Mutating a minibinder against translation initiation factor IF-3

The target was IF-3 from Enterobacterales, a protein that helps bacterial ribosomes begin translation. The site spanned helices, strands and loops, mixing hydrophobic side chains with many charged ones. The binder had 68 residues, with three helices and a short strand.

Target sequence: MRLTNLNGDSMGIVNLKDALTEAKACGVDLVEISPNADPPVCKIMNYGKFLYERSKTLKRQKKKQKVIHIKEIKFRPSTEEGDYKVKLRNLIRFLKEGNKVKITLRFRGREMAHQYIGRNLLLRIKQDLDTISIVEFFPTRIEGRQMVMMLSPKKI

Starting binder: PIYRFTEKDLYEIFDLAEKYKDDPEIVSILYELGYEQYQNPPVVYGQEDLTLIEIFEEVVELLKEEDN

Modelled complex:
């Protein structure tokens, strides 16, 4: 793996064992930034500090922009057609206003055994909003008795 | 510990954001930061005994302290 030390200096190509030893000696993390590269690209750094610096960068980029709200709408896997249409209309409105939407499916009792019903409902919502939204996150399974899908407004 | 950002970590970010629901900027930053890590997840060989969510919470608290 290609290793960059804590000071930002290249240490060339080293094996994983030697990279881990160096990170441990520095008392920080070893982060494999490009695990699929050949050779993999790694950096000795504090991962928390890296995330903090990224968060500051994101904040500065947003400083002169309108704050984007994240609007949540909750569904049940067995949501009836009338309720679906009301919630879909609200989703459309939120997206057209420039907000992201968080779509949360809550599962109860017997519904936990039929997660495919929830997945099919999310696919329906995705299709119904396909012209005005981009899927940021589509769930693969139930986590904590819920499934969450994130949509952002489409920009032309 | 060896960790890589997964879908489960996104759900934990969603739960963490509820704690800061009165601060839309922090919620937005949490979601964007989590999404960035999910899209291109690095492999992290952590030296500290912290979870990914604990690291994100520390980052958000530091951000709040800087604003004040």
């Amino acid at each position: 793996m290609r290793l960059t030390n804590l000071n930002g200096d290249s240490m060339g190509i080293v094996n994983l064992k030697d990279a881990l030893t160096e990170a441990k000696a520095c008392g920080v993390d070893l982060v494999e930034i490009s695990p699929n590269a050949d050779p993999p690209v790694c950096k000795i750094m504090n991962y928390g500090k890296f995330l903090y610096e990224r968060s500051k960068t994101l904040k500065r980029q947003k400083k002169k922009q309108k704050v984007i709200h994240i609007k949540e709408i909750k569904f049940r896997p067995s949501t009836e057609e009338g309720d679906y249409k009301v919630k879909l209309r609200n989703l459309i409105r939120f997206l057209k206003e420039g907000n992201k939407v968080k779509i949360t499916l809550r599962f109860r009792g017997r519904e936990m055994a039929h997660q495919y019903i929830g997945r099919n409902l999310l696919l329906r919502i995705k299709q119904d909003l396909d012209t005005i939204s981009i899927v940021e996150f589509f769930p693969t399974r139930i986590e904590g008795r819920q499934m969450v899908m994130m949509l952002s407004p489409k920009k032309i | 510990p060896i960790y890589r950002f997964t879908e489960k970590d996104l759900y934990e970010i969603f739960d963490l954001a509820e704690k800061y629901k009165d601060d839309p900027e922090i919620v937005s930053i949490l979601y964007e930061l989590g999404y960035e890590q999910y899209q291109n997840p690095p492999v992290v060989y952590g030296q500290e005994d912290l979870t990914l969510i604990e690291i994100f919470e520390e980052v958000v608290e530091l951000l709040k302290e800087e604003d004040n």

All structures and binding effects here came from computational prediction, not from the bench. Each mutant was built on the best design so far, the incumbent, and compared with it.

The first mutant, Y31->D, Q37->F and L63->Y, was predicted to bind far less tightly than the starting design. Binder Y31 had rested against target I70 and M150, Q37 had hydrogen-bonded to target Y47, and L63 had lain along target Y52, S55 and K56. The mutant could not be placed reliably, so no new contacts explained the loss.

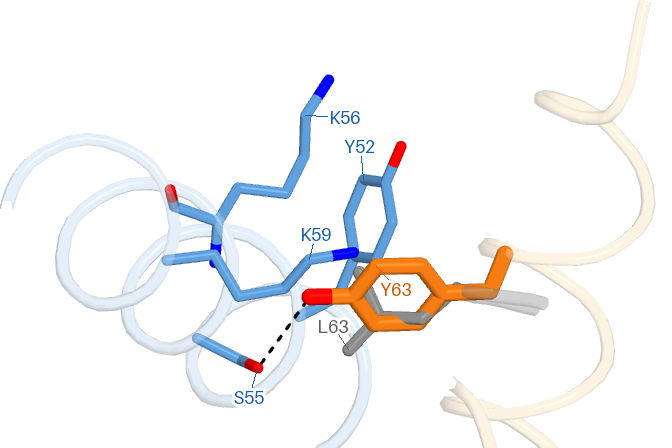
Binder L63->Y beside target Y52, S55, K56 and K59, with the old side chain gray, the new one orange and target residues blue. These views use one predicted model apiece and draw its polar contacts as dashes; the text goes by what most predictions agree on, which may be fewer bonds.

Y3->R, L33->G and L52->Y looked like a worse binder in the prediction. Position 3 made no stable contact either way, and position 52 stayed against target Y47. In helix 2, L33 had contacted target L51, R54 and L58, whereas glycine only grazed L58. Glycine also destabilizes helices, making it the likeliest culprit.

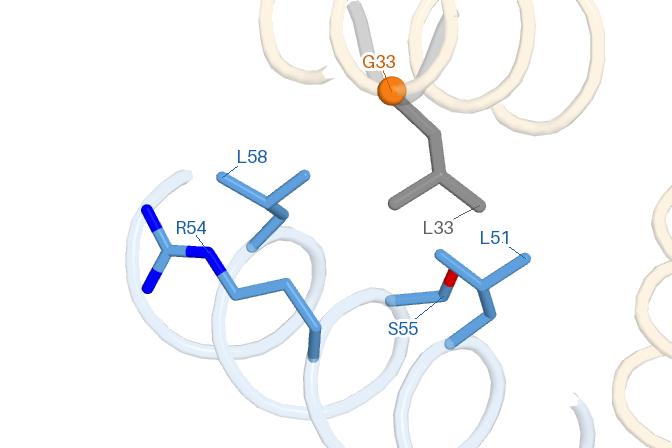
Binder L33->G with target L51, R54, S55 and L58.

Versus the incumbent, K8->E with F14->M bound worse in the model. Both sat in helix 1. E8 formed a salt bridge with target R141, but M14 kept only F137 and V148 from the ring's target partners, losing K102 and M150. Binder E7 also loosened its hold. A flexible methionine probably covered this patch less well than a broad ring.

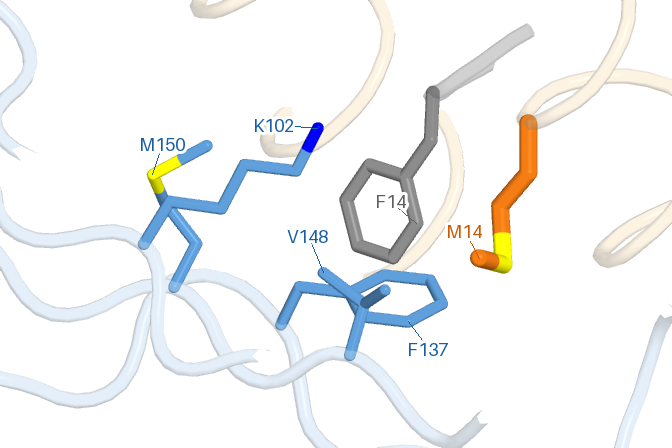
Binder F14->M with target K102, F137, V148 and M150.

For L10->Q with E66->D, predicted target engagement improved. Q10 met target F137 just as leucine had. In helix 3, D66 kept the hydrogen bond to target Y52 and now also lay against that residue, perhaps because the shorter acid allowed a snugger fit. Neither mutation was tested separately, and both went into the new incumbent.

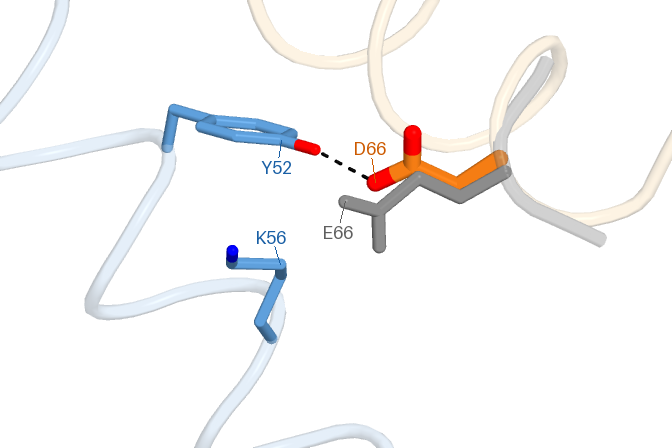
Binder E66->D with target Y52 and K56.

Q47->F with L63->A appeared to impair modelled binding severely. The binder's loop residue Q47 had hydrogen-bonded to the backbone of target V28, and through its own backbone to target D29. Phenylalanine lost both bonds and lay against target Y47 instead. A63 gave up leucine's packing along target S55, K56 and K59, making just a backbone hydrogen bond to K59. Either loss could have mattered.

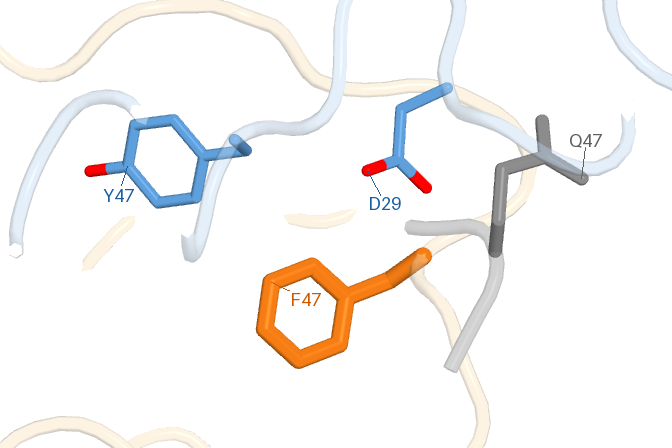
Binder Q47->F with target D29 and Y47, the old binder superimposed on the new pose.

E32->D, Y35->K and V43->I likely favored complex formation, going by the prediction. Binder D32 made salt bridges with target K62 and K100, where the incumbent's glutamate had reached only K100. K35 turned a plain contact with target E136 into a salt bridge, despite sitting near target K100. On the strand, I43 preserved valine's backbone pairing with target E32 and contact with P35. Better charge pairing was a plausible explanation, and all three were carried forward.

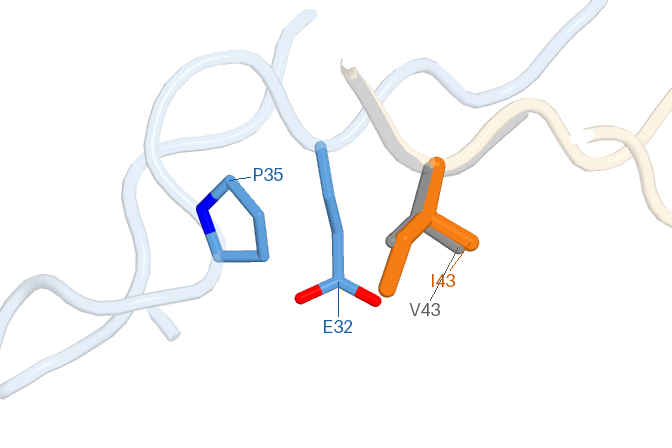
Binder V43->I with target E32 and P35.

Taken as a set, K8->D, Y45->R and L63->K gave a mutant expected to bind far less tightly. Binder K8 had hardly engaged the target, but Y45 had nestled against target L16, L20 and L30, and L63 against S55, K56 and K59. No trustworthy pose emerged. Putting positive charges among leucines and beside lysines could have been costly.

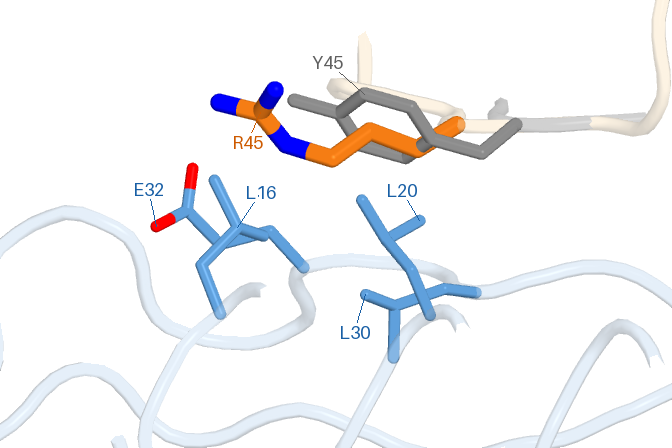
Binder Y45->R with target L16, L20, L30 and E32.

The I55->L, L62->K mutant looked neither better nor worse in the model. In helix 3, L55 settled against target Y47, which isoleucine had only brushed. Binder K62 lay against target Y52 as leucine had, presumably using the hydrocarbon part of its side chain. The incumbent stayed.

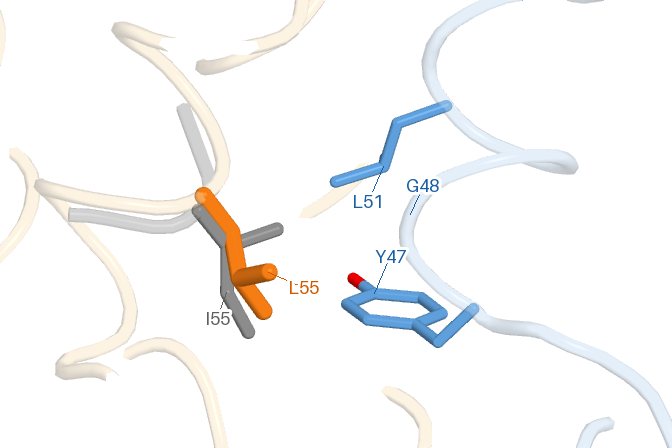
Binder I55->L with target Y47, G48 and L51.

Versus the incumbent, Q37->K, F56->L and V59->I was computed to bind far worse. Binder K37 lost the hydrogen bond to target Y47, and both it and L56 fell away from target L51. I59 kept valine's contacts with target L51 and Y52, so suspicion fell mainly on the other two mutations.

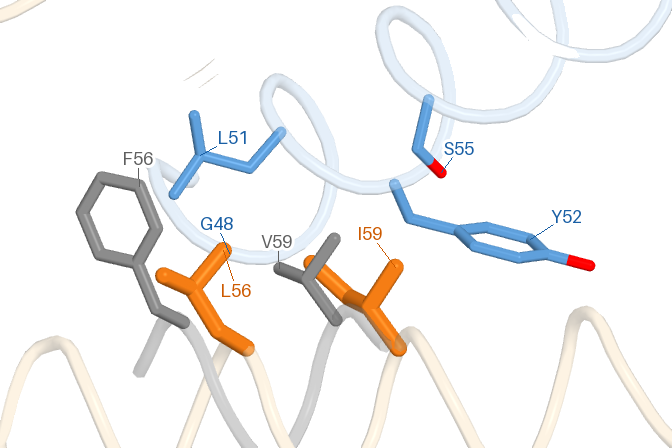
Binder V59->I and F56->L with target G48, L51, Y52 and S55.

With Y11->F and E25->Q, predicted engagement was reduced. Binder F11 still met target F137, E143 and V148, but lost Q146 and, lacking a hydroxyl, the hydrogen bond to the V148 backbone. Q25 stayed against target K59 without its former negative charge. The missing hydroxyl seemed the clearer cause, though it was not isolated.

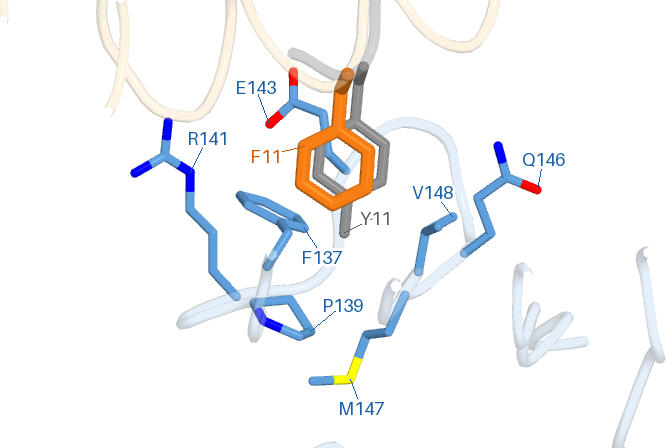
Binder Y11->F with target F137, E143, Q146 and V148.

E36->V with Q37->G appeared to weaken predicted binding greatly. Valine could not replace the salt bridge from binder E36 to target R54, and glycine made none of Q37's contacts with target Y47 and L51. Both new residues are also poorer helix formers, which may have unsettled helix 2.

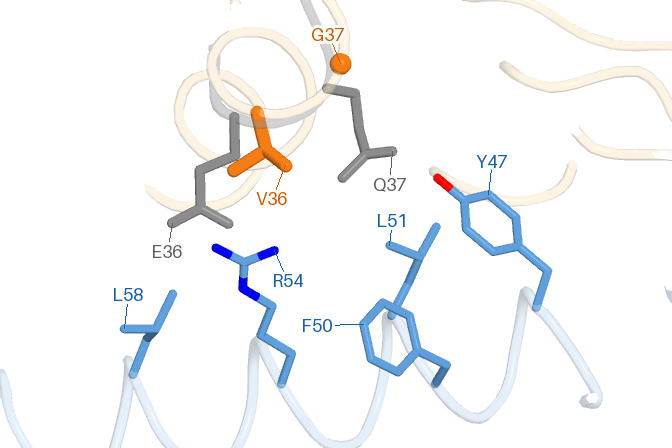
Binder E36->V and Q37->G with target Y47, F50, L51 and R54.

E7->A with V59->N likely disfavored complex formation, and by a wide computed margin. Binder E7 had lain along target F137, P139 and T140, hydrogen-bonding to both the side chain and backbone of T140. Alanine retained only F137. Polar N59 kept target Y52 but lost L51, so the mutant shed contacts from both helix 1 and helix 3.

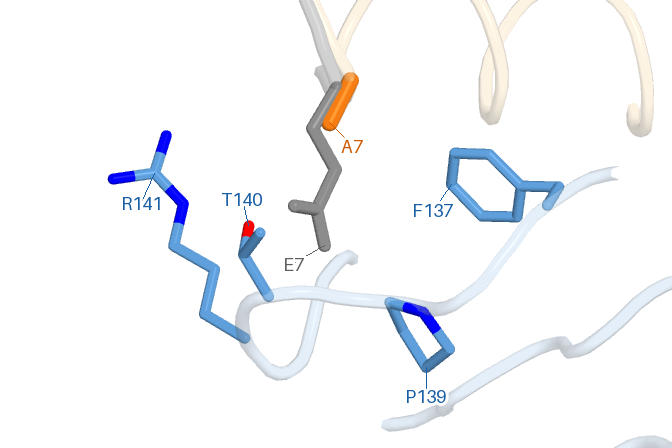
Binder E7->A with target F137, P139, T140 and R141.

Taken together, Y11->V and I29->D were predicted to make binding far less tight. Binder V11 reached only target E143, abandoning F137, Q146 and V148. D29 gained salt bridges with target K59 and K62 but lost isoleucine's contact with S55, and its helix 2 neighbors lost contacts too. The new charge pairs evidently did not make up for the lost packing.

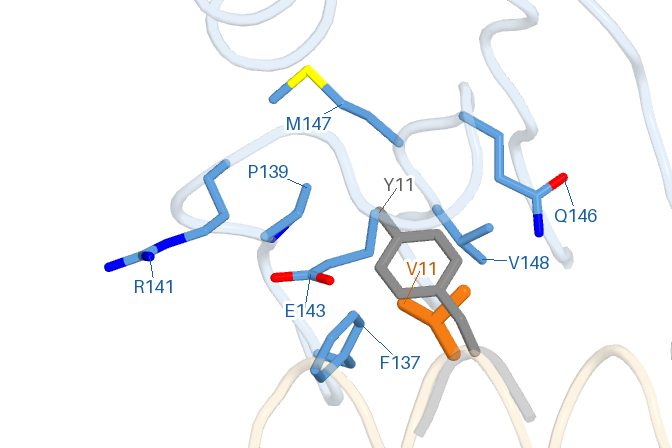
Binder Y11->V with target F137, E143, Q146 and V148.

The D9->S, G46->P, L62->K mutant looked like a better binder in the prediction. The direct contacts did not explain why: binder position 9 stayed off the target, 46 still grazed target D29, and 62 still met target Y52. Proline may have stiffened the loop, since nearby binder P42, Q47 and L52 all gained contacts. This mutant became the incumbent.

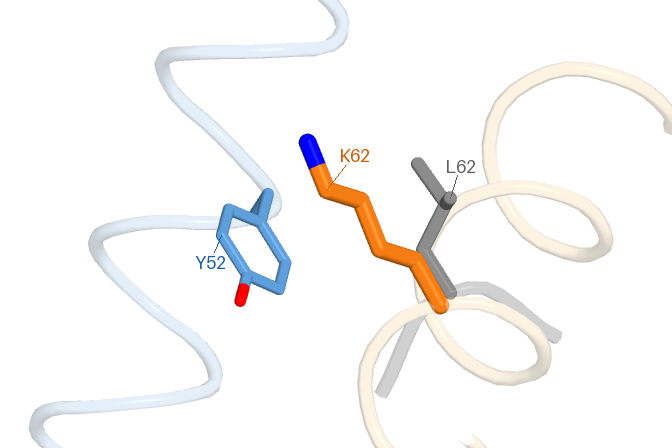
Binder L62->K with target Y52.

Versus that incumbent, E25->I with I55->L bound about equally well in the model. Binder I25 largely withdrew from target K59, while L55 added target G48 and L51 to its contact with Y47. As before, a mutant carrying leucine at 55 showed no net gain, and neither mutation was kept.

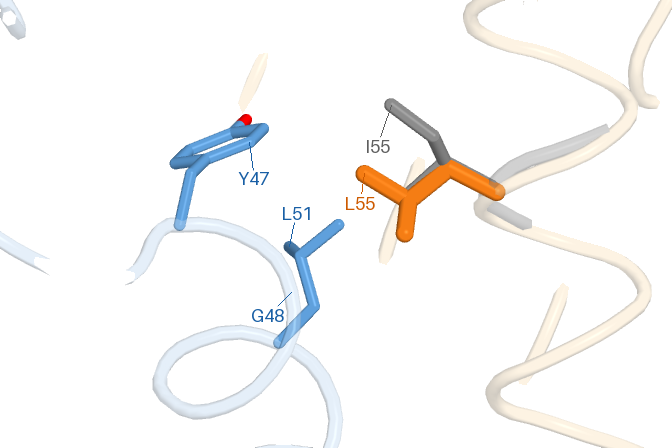
Binder I55->L with target Y47, G48 and L51.

For E7->D, S28->L and E36->Y, computed engagement dropped sharply. Binder D7 kept the hydrogen bonds to target T140 but lost the salt bridge that E7 now made with R141. L28 traded a hydrogen bond to target K62 for contact with I68 and I70. Y36 spread over target F50, L51 and R54 but gave up the R54 salt bridge. Extra nonpolar contact seemed a poor exchange for these polar links.

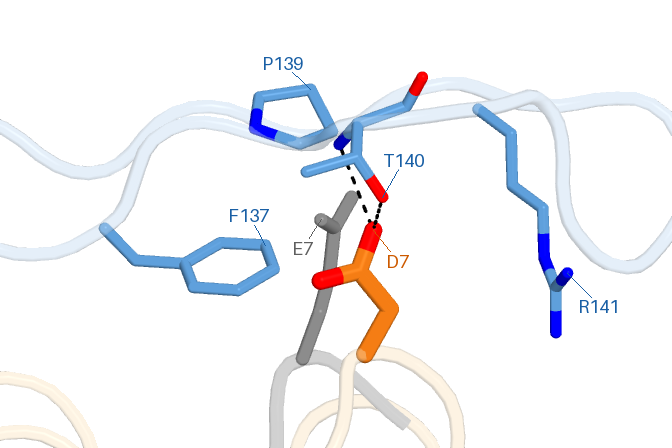
Binder E7->D with target F137, P139, T140 and R141.

Y11->L with F14->L appeared to impair binding in the model. Binder L11 met target F137, E143 and V148 but, like phenylalanine and valine before it, lacked the hydrogen bond to V148. L14 kept only target M150. Leucine apparently could not stand in for these helix 1 rings.

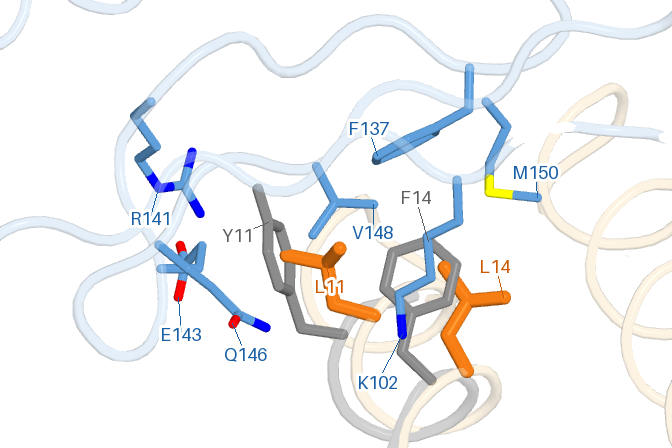
Binder Y11->L and F14->L with target K102, F137, V148 and M150.

Q37->N, Q47->M and F56->L were predicted to disfavor complex formation strongly. Binder N37 lost the hydrogen bond to target Y47, probably being too short, and L56 again made little contact with target L51. M47 kept the backbone bond to target D29 but had no amide to bond with the V28 backbone. Blame could not be divided among them.

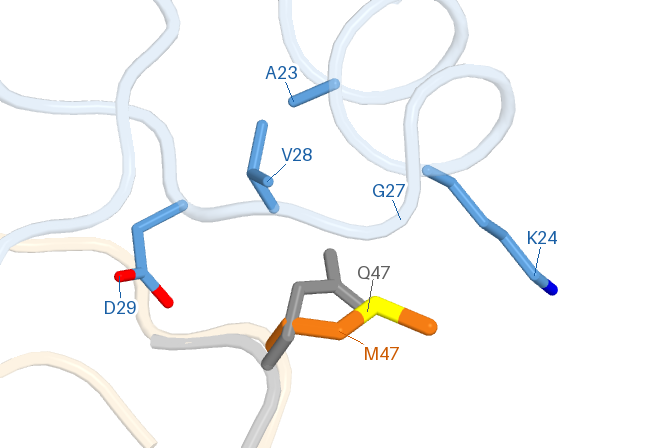
Binder Q47->M with target K24, G27, V28 and D29.

Taken as a pair, E36->W and I43->K were expected to bind less tightly than the incumbent. Like tyrosine earlier, binder W36 covered target F50, L51 and R54 at the cost of the salt bridge. K43 kept its backbone pairing with target E32 but formed no salt bridge there and lost P35, while binder Y45 lost its hydrogen bond to that glutamate.

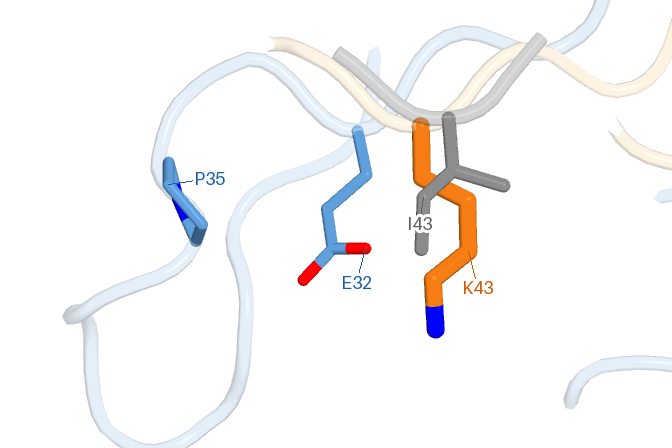
Binder I43->K with target E32 and P35.

The best design overall therefore carried D9->S, L10->Q, E32->D, Y35->K, V43->I, G46->P, L62->K and E66->D. It was predicted to bind far better than the start, with a confidently modelled interface.

Final binder: PIYRFTEKSQYEIFDLAEKYKDDPEIVSILYDLGKEQYQNPPIVYPQEDLTLIEIFEEVVEKLKEDDN

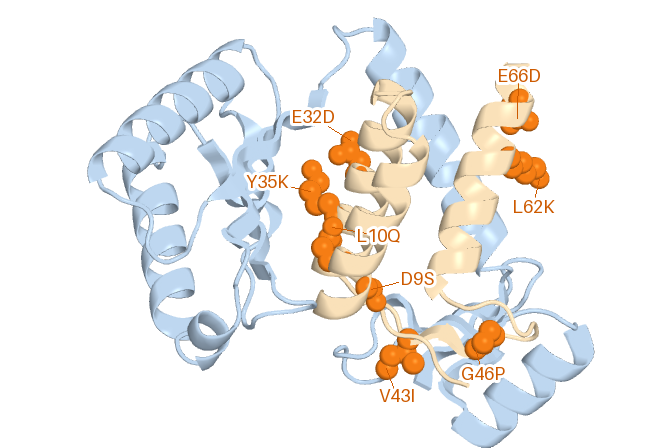
The whole final complex, with the target pale blue, the binder pale orange and side chains that differ from the start as orange spheres.

Since mutations always came in groups, the preferences at single positions remained inferences. In binder helix 1, the predictions favored glutamate at 7 for target T140 and R141, tyrosine at 11 for the target V148 backbone, and phenylalanine at 14 over target F137, V148 and M150. In helix 2, they favored hydrophobic side chains at 29 and 33 against the target helix, glutamine at 37 for target Y47, and matched charges: binder D32 with target K62 and K100, binder K35 with target E136, and binder E36 with target R54.

Along the binder strand and loop, they favored backbone pairing with target L30 and E32, isoleucine at 43, tyrosine at 45 among the target's leucines, proline at 46 and glutamine at 47. In helix 3, they favored F56, V59 and L63 along the target stretch from L51 to K59, with aspartate at 66 for target Y52. Binder positions 10, 55 and 62 seemed more forgiving. The changes to avoid, by these predictions, were shrinking the aromatic anchors, putting glycine in helix 2, placing charges at 45 or 63, and trading the hydrogen bonds and salt bridges of 7, 36, 37 and 47 for hydrophobic bulk.